Scientist: The target is the cyclic di-GMP phosphodiesterase response regulator RpfG from Meiothermus.

Target sequence: MTTLNELLEEHEIWLVGLLGHTPNLRRWSVQAAQDFGLGLDFELAALYHDYGRLFVPGRPYLLPRPLTQEEQEAMKTHVVIGYRKLKKRLGKVGLDAVLYHHERWDGQGYLYGLSGQEIPLAGRVCAVLDALDAMLAERPYRPARSWVEALGELEAGSGSQFDPAVVQWALESLRPEGVCRG

Starting minibinder: MLEELKKAFEKIKKKYGENATMLEIFKIMKKYSEDYLKNTKGLTEREKRIIKFLIDVDSDIIEFLE

The two are predicted to dock like this:
């Protein structure tokens, strides 16, 4: 008999592969939602934060060459496209994660250039999960970064790319394969 | 379900080729999600919300691939 967990795992295989994420992202999304009080809305949004990539016109991220400046700018719209696609399915907390996960703590991110606490908490938390997941992703030609290397990069970005409080939480709470908090 | 989807994928691939099979896989996952929602007793509101979200995501992808 199919269980809910099996249904989720199957969707991860097909959709996560299209979005380029690792299985860690679901576990970390659940842990973050619990620890920050962000709820199921965030769990779903953090897992699908890049959903808009599938619908960017021309899907430049699939091109077998370096992207032009114009294509790089076009790819930034995935946050708005994801917001539009998911706005009837997620509440404000989830939509904040989708829309703001590329804002930077120092204000140099996109699309709005929000800084510090102007960035909704869900966006700040999602940014950390996204970066950590991306560093651990395997590639056919090179291994994923080690856990220690990934945490070092996260620490290096604390106070610039990432909210320092969220970085501290990740260092204390997240693991790549271990039991976090049950 | 995973084994059933794998069997369906290989059968559809043999009949229609690889490029057509993604659409059918998402149609199958949507149907399984719909059947699970309809036929499973005792689902919590959390579980129902998750399943409905998956159905909606599948629907968007099916529309995109069609």
């Amino acid at each position: 008999m199919t269980t809910l967990n099996e249904l989720l795992e199957e969707h991860e295989i097909w959709l996560v592969g299209l979005l380029g994420h690792t299985p860690n992202l679901r576990r970390w999304s659940v842990q973050a939602a619990q620890d920050f009080g962000l709820g199921l809305d965030f769990e779903l949004a953090a897992l699908y934060h890049d959903y808009g990539r599938l619908f960017v016109p021309g899907r430049p991220y699939l091109l077998p060459r370096p992207l032009t400046q114009e294509e790089q700018e076009a790819m930034k719209t995935h946050v708005v496209i994801g917001y539009r696609k998911l706005k009837k399915r997620l509440g404000k907390v989830g939509l904040d994660a989708v829309l703001y996960h590329h804002e930077r703590w120092d204000g140099q991110g996109y699309l709005y250039g929000l800084s510090g606490q102007e960035i909704p908490l869900a966006g700040r938390v999602c940014a950390v999960l996204d970066a950590l997941d991306a560093m651990l992703a395997e590639r056919p030609y090179r291994p994923a970064r080690s856990w220690v290397e990934a945490l070092g990069e996260l620490e290096a970005g604390s106070g610039s790319q990432f909210d320092p409080a969220v970085v501290q939480w990740a260092l204390e709470s997240l693991r790549p394969e271990g039991v976090c908090r049950g | 379900m995973l084994e059933e989807l794998k069997k369906a994928f290989e059968k559809i691939k043999k009949k229609y080729g690889e490029n057509a099979t993604m659409l059918e896989i998402f149609k199958i996952m949507k149907k399984y999600s719909e059947d699970y929602l309809k036929n499973t007793k005792g689902l919590t509101e959390r579980e129902k919300r998750i399943i409905k979200f998956l159905i909606d995501v599948d629907s968007d992808i099916i529309e995109f691939l069609e």

Colleague: Nothing here is measured; every structure and every effect on binding is a model's prediction.

Scientist: The binder's Glu47, in helix 3, rests against target Leu4. Predict the consequence of E47V for target engagement.

Colleague: Probably no change. Valine still meets Leu4, suggesting that this contact needs no charge. The parent stays.

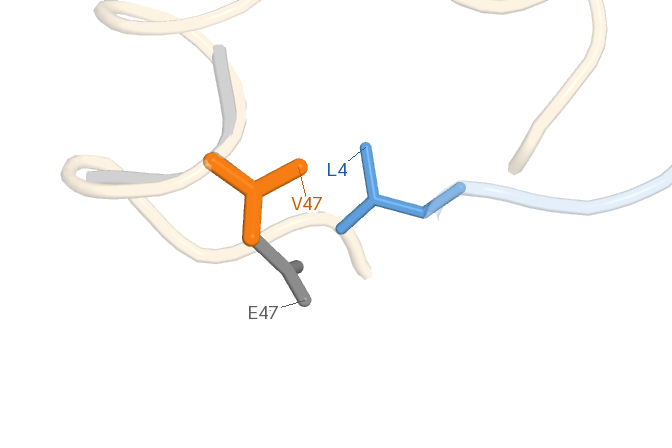
E47V beside target Leu4, with the old side chain gray, the new one orange and target residues blue. In every panel, a dashed line is a polar contact in that particular model; the text follows the consensus of the predictions, so the two can differ.

Scientist: Binder Tyr32 grazes target Leu7, while Val57 lies against target Tyr48 and Tyr51, its backbone hydrogen-bonding to the latter. Does Y32K+V57I make the binder less effective?

Colleague: No, more effective, by prediction. Lys32 forms a salt bridge with target Glu10, and Ile57 keeps both tyrosine contacts without the hydrogen bond. Charge pairing or fuller hydrophobic packing could be responsible. This mutant becomes the parent.

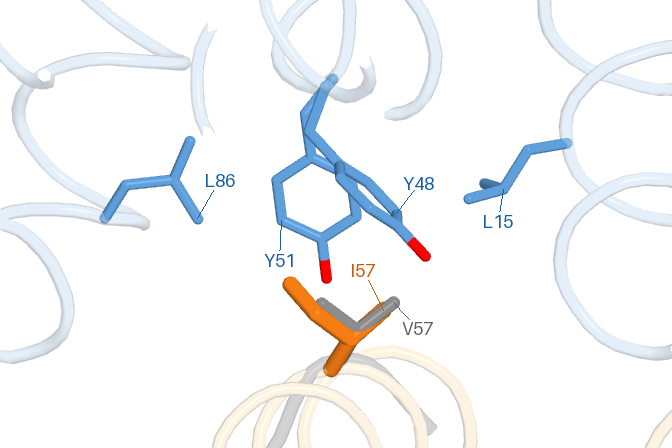
V57I with target Leu15, Tyr48, Tyr51 and Leu86.

Scientist: Ser33, in binder helix 2, brushes target Leu7 and His11. Does S33T strengthen or weaken the complex?

Colleague: Neither, in the model. Threonine settles against Leu7, and binder Lys11 reaches target Ile13, but these additions apparently matter little. We keep the parent.

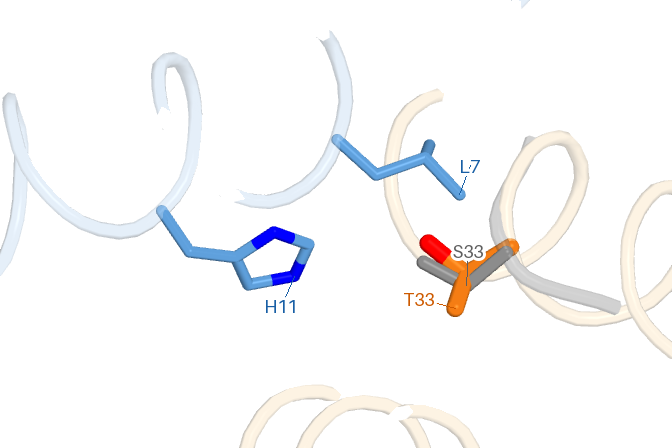
S33T near target Leu7 and His11.

Scientist: Take that same serine, plus binder Phe26, against target Trp14 and Leu18, and Arg46, which touches target Leu40 and pairs with Glu43. What should F26H+S33A+R46N do?

Colleague: Probably weaken engagement, so it is dropped. His26 hydrogen-bonds to Trp14 but loses Leu18, Ala33 only skims Leu7, and Asn46 keeps Leu40 without the salt bridge. Lost hydrophobic cover and lost charge pairing are both plausible causes.

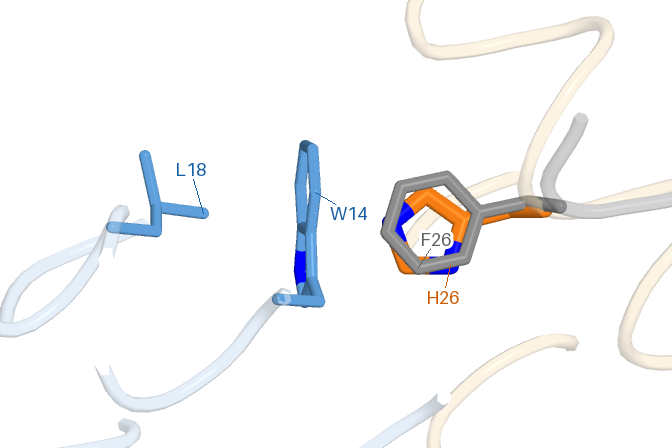
F26H with target Trp14 and Leu18.

Scientist: Phe9, in binder helix 1, contacts target Trp14. Is F9L less effective at binding?

Colleague: No; it is predicted to be about equally effective. Leu9 makes no lasting target contact, so the ring seems dispensable, perhaps because other binder residues surround Trp14. The parent stands.

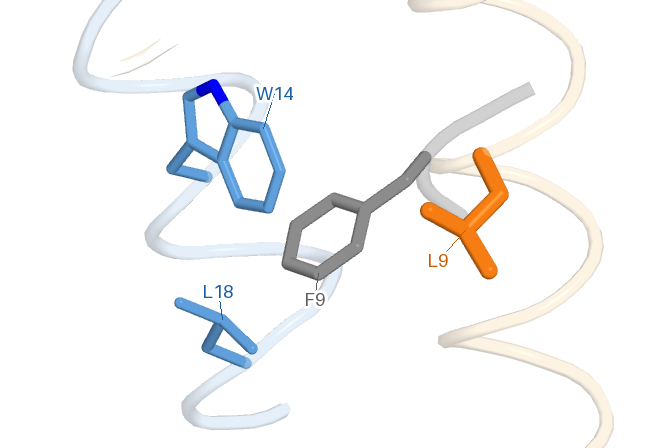
F9L near target Trp14 and Leu18.

Scientist: Binder Ile28 has no stable contact with the target, and Glu47 touches target Leu4. Does I28K+E47D strengthen or weaken the complex?

Colleague: It is expected to do neither. Lys28 stays clear of the target, and the shorter Asp47 still reaches Leu4, so the interface is much the same. Neither is kept this time.

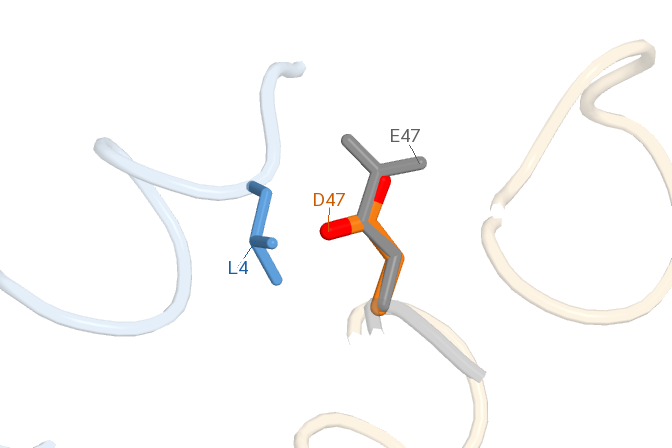
E47D beside target Leu4.

Scientist: Binder Glu4 has no regular partner, Lys15 pairs with target Glu10, and Phe64 meets target Phe55. Predict the consequence of E4D+K15L+F64A.

Colleague: Probably no change, and the parent stays. Asp4 brushes target Val16, Gly17 and Glu138, while Leu15 gives up the salt bridge and grazes target Ile13. Even alanine reaches Phe55, so position 64 may not need a ring.

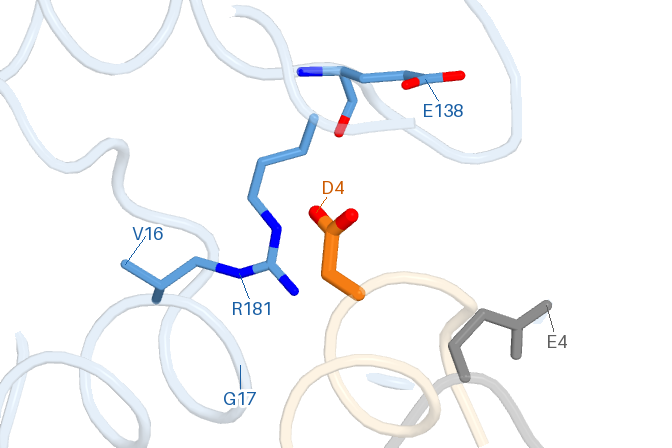
E4D, with the old binder laid onto the new pose, near target Val16, Gly17, Glu138 and Arg181.

Scientist: Binder Leu2 touches target Leu62, and Asp56 forms a salt bridge with target Arg89. Does L2F+D56S render the binder less effective?

Colleague: No, the prediction is about level. Phe2 lies against target Pro140 instead, and Ser56 touches Arg89 without the charge pair. Binder Asp60 also pairs with that arginine in the starting design, which may cushion the loss. The parent is retained.

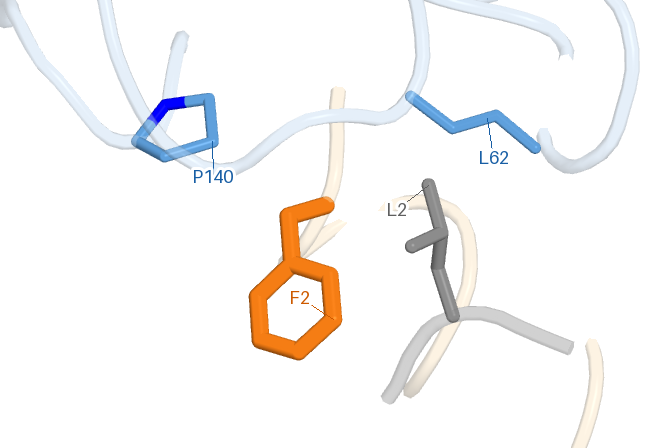
L2F, with the old binder laid onto the new pose, near target Leu62 and Pro140.

Scientist: Binder Phe26 covers target Trp14 and Leu18, and Met29 meets target Glu10, His11 and Trp14. Phe53 nestles among target Leu44, Tyr48, Leu86, Arg89 and Leu90. Does F26Y+M29F+F53I strengthen or weaken the complex?

Colleague: It weakens the modelled complex greatly and is discarded. Tyr26 and Phe29 keep their predecessors' partners, but Ile53 loses Leu86 and Leu90. An underfilled hydrophobic pocket is a likely explanation, though the added bulk at 26 and 29 could also hurt.

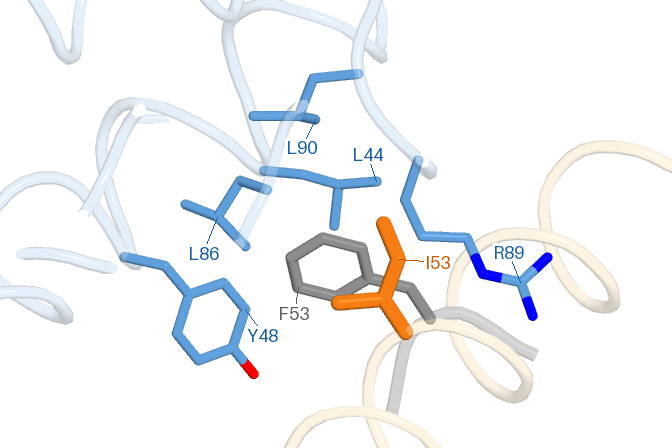
F53I among target Leu44, Tyr48, Leu86, Arg89 and Leu90.

Scientist: Binder Ile12 lies against target Ile13 and Trp14, Ala20 sits in a loop off the interface, and Glu47 meets target Leu4. What do you expect from I12M+A20T+E47D?

Colleague: Probably stronger engagement, giving a new parent. Met12 additionally reaches target Glu10, and binder Leu5 and Ala8 close onto Trp14, although Lys15 loses its packing against Glu10. Thr20 stays away from the target and Asp47 keeps Leu4. Flexible methionine may help helix 1 seat better, but its contribution is not isolated.

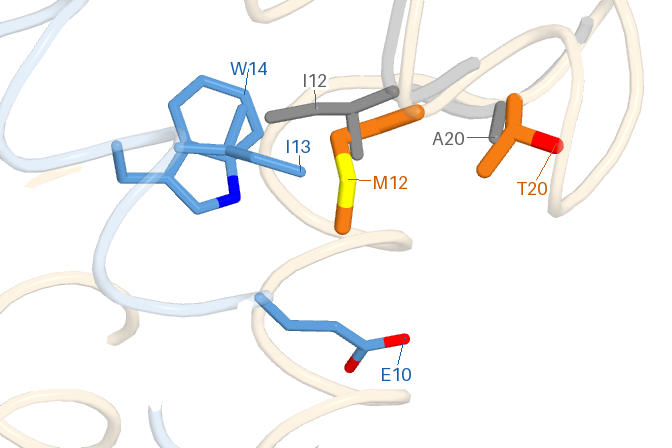
I12M+A20T, with target Glu10, Ile13 and Trp14.

Scientist: Binder Met29 spans target Glu10, His11 and Trp14, and Ile57 sits against target Tyr48 and Tyr51. Does M29K+I57A make binding less effective?

Colleague: Yes, by prediction, so the parent stays. Lys29 hydrogen-bonds to His11 and keeps Trp14, but leaves Glu10. Ala57 has only a backbone hydrogen bond to Tyr51. Polar contacts apparently fail to replace the lost nonpolar packing.

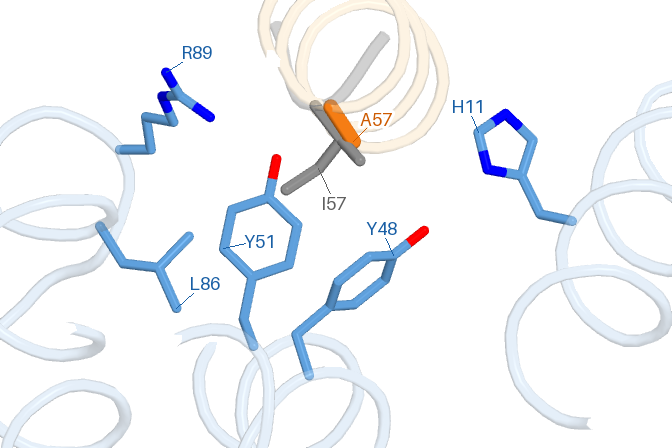
I57A with target His11, Tyr48, Tyr51, Leu86 and Arg89.

Scientist: Binder Ala8 touches target Ile13 and Trp14, Met22 also touches Trp14, and Phe64 meets target Phe55. Does A8K+M22A+F64H strengthen or weaken the complex?

Colleague: It should weaken it, and is set aside. Lys8 merely brushes Ile13, Ala22 loses contact, and binder Leu5 also leaves Trp14. His64 keeps Phe55 and hydrogen-bonds to target Arg59, but uncovering the tryptophan may outweigh that.

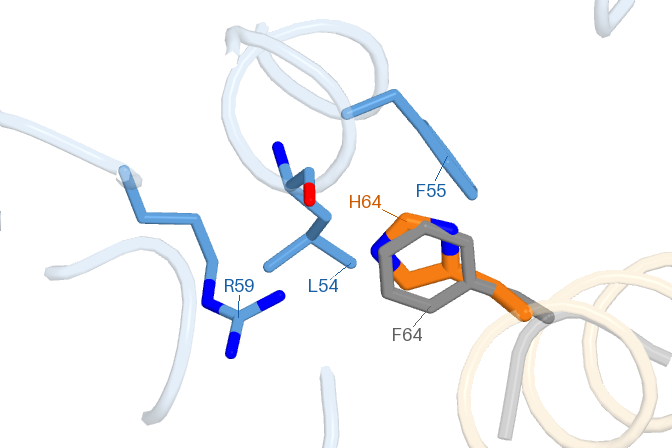
F64H near target Leu54, Phe55 and Arg59.

Scientist: Ile28, in binder helix 2, still has no lasting target partner. Predict the consequence of I28K alone.

Colleague: Probably stronger engagement, and it is carried forward. Lys28 makes no contact either, but binder Tyr16, Lys32 and Ile50 now meet target Glu10, Leu7 and Leu8, respectively. The effect seems indirect and may depend on context, since I28K+E47D made no difference in an earlier parent.

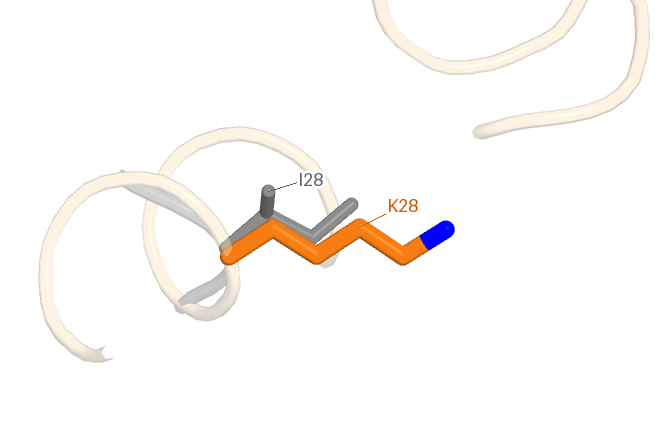
I28K, with no target residue close enough to be drawn.

Scientist: Binder Met1 touches target Gly20, Tyr61, Leu62 and Arg139, Glu4 skims target Val16 and Gly17, and Ile61 leans on target Tyr51. Is M1L+E4H+I61S less effective?

Colleague: Yes, far less effective in the model, so we keep the parent. Leu1 only grazes Leu62, and His4 makes glancing contacts. Ser61 hydrogen-bonds to Tyr51, while binder Asp60 loses its own bond to that tyrosine and Ile57 leaves target Tyr48. Losing hydrophobic anchors near both ends of the binder could explain the drop.

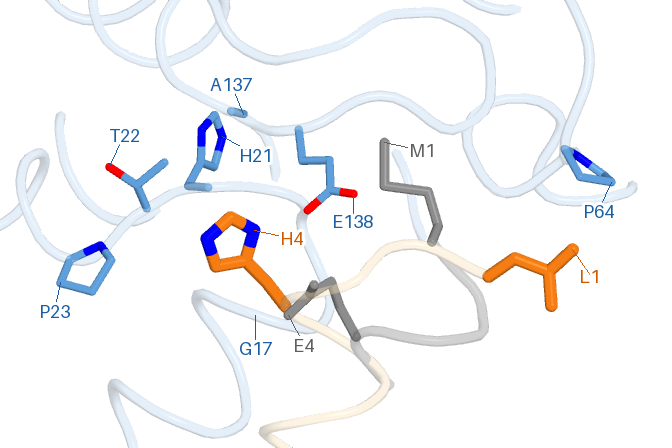
M1L+E4H, with target residues including Gly17, His21, Thr22, Ala137 and Glu138.

Scientist: Binder Phe9 now only brushes target Trp14, Lys52 has no regular partner, and Phe64 contacts target Phe55 and Arg59. Does F9L+K52E+F64L strengthen or weaken the complex?

Colleague: It is predicted to strengthen it, and becomes the parent. Leu9 nestles against Trp14, Leu64 keeps Phe55 but not Arg59, and Glu52 stays off the interface. Binder Met22 and Ile61 gain target Leu18 and Leu54, respectively. The leucines may allow a snugger fit, though F9L alone was neutral earlier and no single mutation can take the credit.

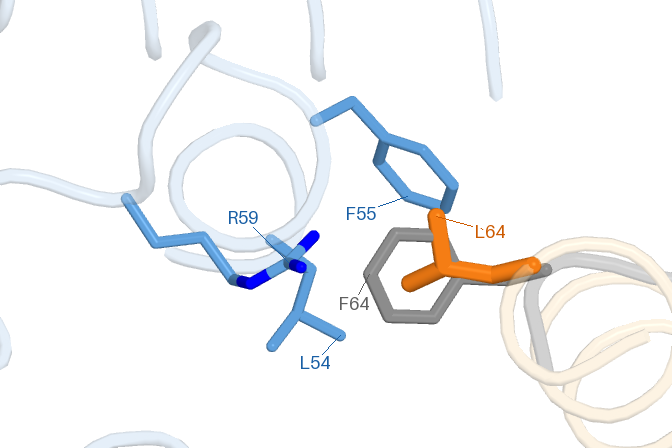
F64L near target Leu54, Phe55 and Arg59.

Scientist: Binder Glu4 grazes target Val16 and Gly17, Asp56 pairs with target Arg89, and Asp58 hydrogen-bonds to target His11. What should E4K+D56P+D58W do?

Colleague: Probably weaken engagement, so it is not kept. Lys4 hydrogen-bonds to the backbone of target Gly20 and Glu138. Pro56 and Trp58 still touch their partners, but the salt bridge and hydrogen bond are gone. Since the mutant with Ser56 tolerated losing that bridge, proline distorting helix 3 or tryptophan crowding His11 seems likelier.

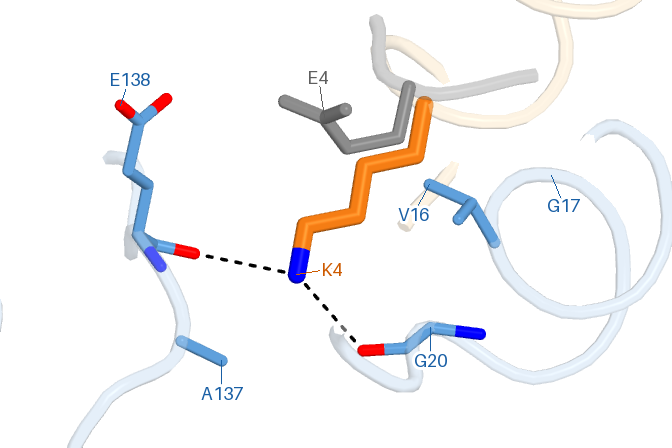
E4K near target Val16, Gly17, Gly20, Ala137 and Glu138.

Scientist: Which design is best overall?

Colleague: The one carrying F9L+I12M+A20T+I28K+Y32K+E47D+K52E+V57I+F64L. It is predicted to bind far better than the starting design, with a confidently modelled interface.

Final sequence: MLEELKKALEKMKKKYGENTTMLEIFKKMKKKSEDYLKNTKGLTERDKRIIEFLIDIDSDIIELLE

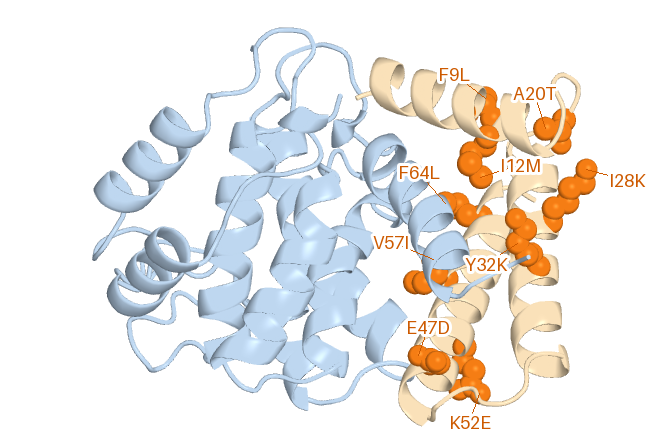
The final complex, with the target pale blue, the binder pale orange and side chains that differ from the start as orange spheres.

Scientist: So what does this target want from a binder?

Colleague: The predictions favor hydrophobic cover for target Trp14, supplied by binder Leu5, Ala8, Leu9, Met12, Met22, Ile25, Phe26 and Met29. In helix 3, they favor Phe53 in the leucine-lined pocket, Ile57 against target Tyr48 and Tyr51, and aliphatic residues at 61 and 64 beside target Leu54 and Phe55. Binder Tyr36, Ile50 and Ile51 surround target Leu4, while Met1 reaches target Tyr61 and Leu62.

Complementary polar groups complete the modelled interface: binder Lys15 and Lys32 with target Glu10, Arg46 with Glu43, Arg49 with Asp41, Asp56 and Asp60 with Arg89, and Asp58 with His11. The bridges from 15 and 56 each appear dispensable, and position 47 is tolerant.

The predictions argue against shrinking the hydrophobic anchors, trading them for hydrogen bonds, or putting proline within helix 3. Those warnings come from combined mutations, so the blame on any one position remains an inference.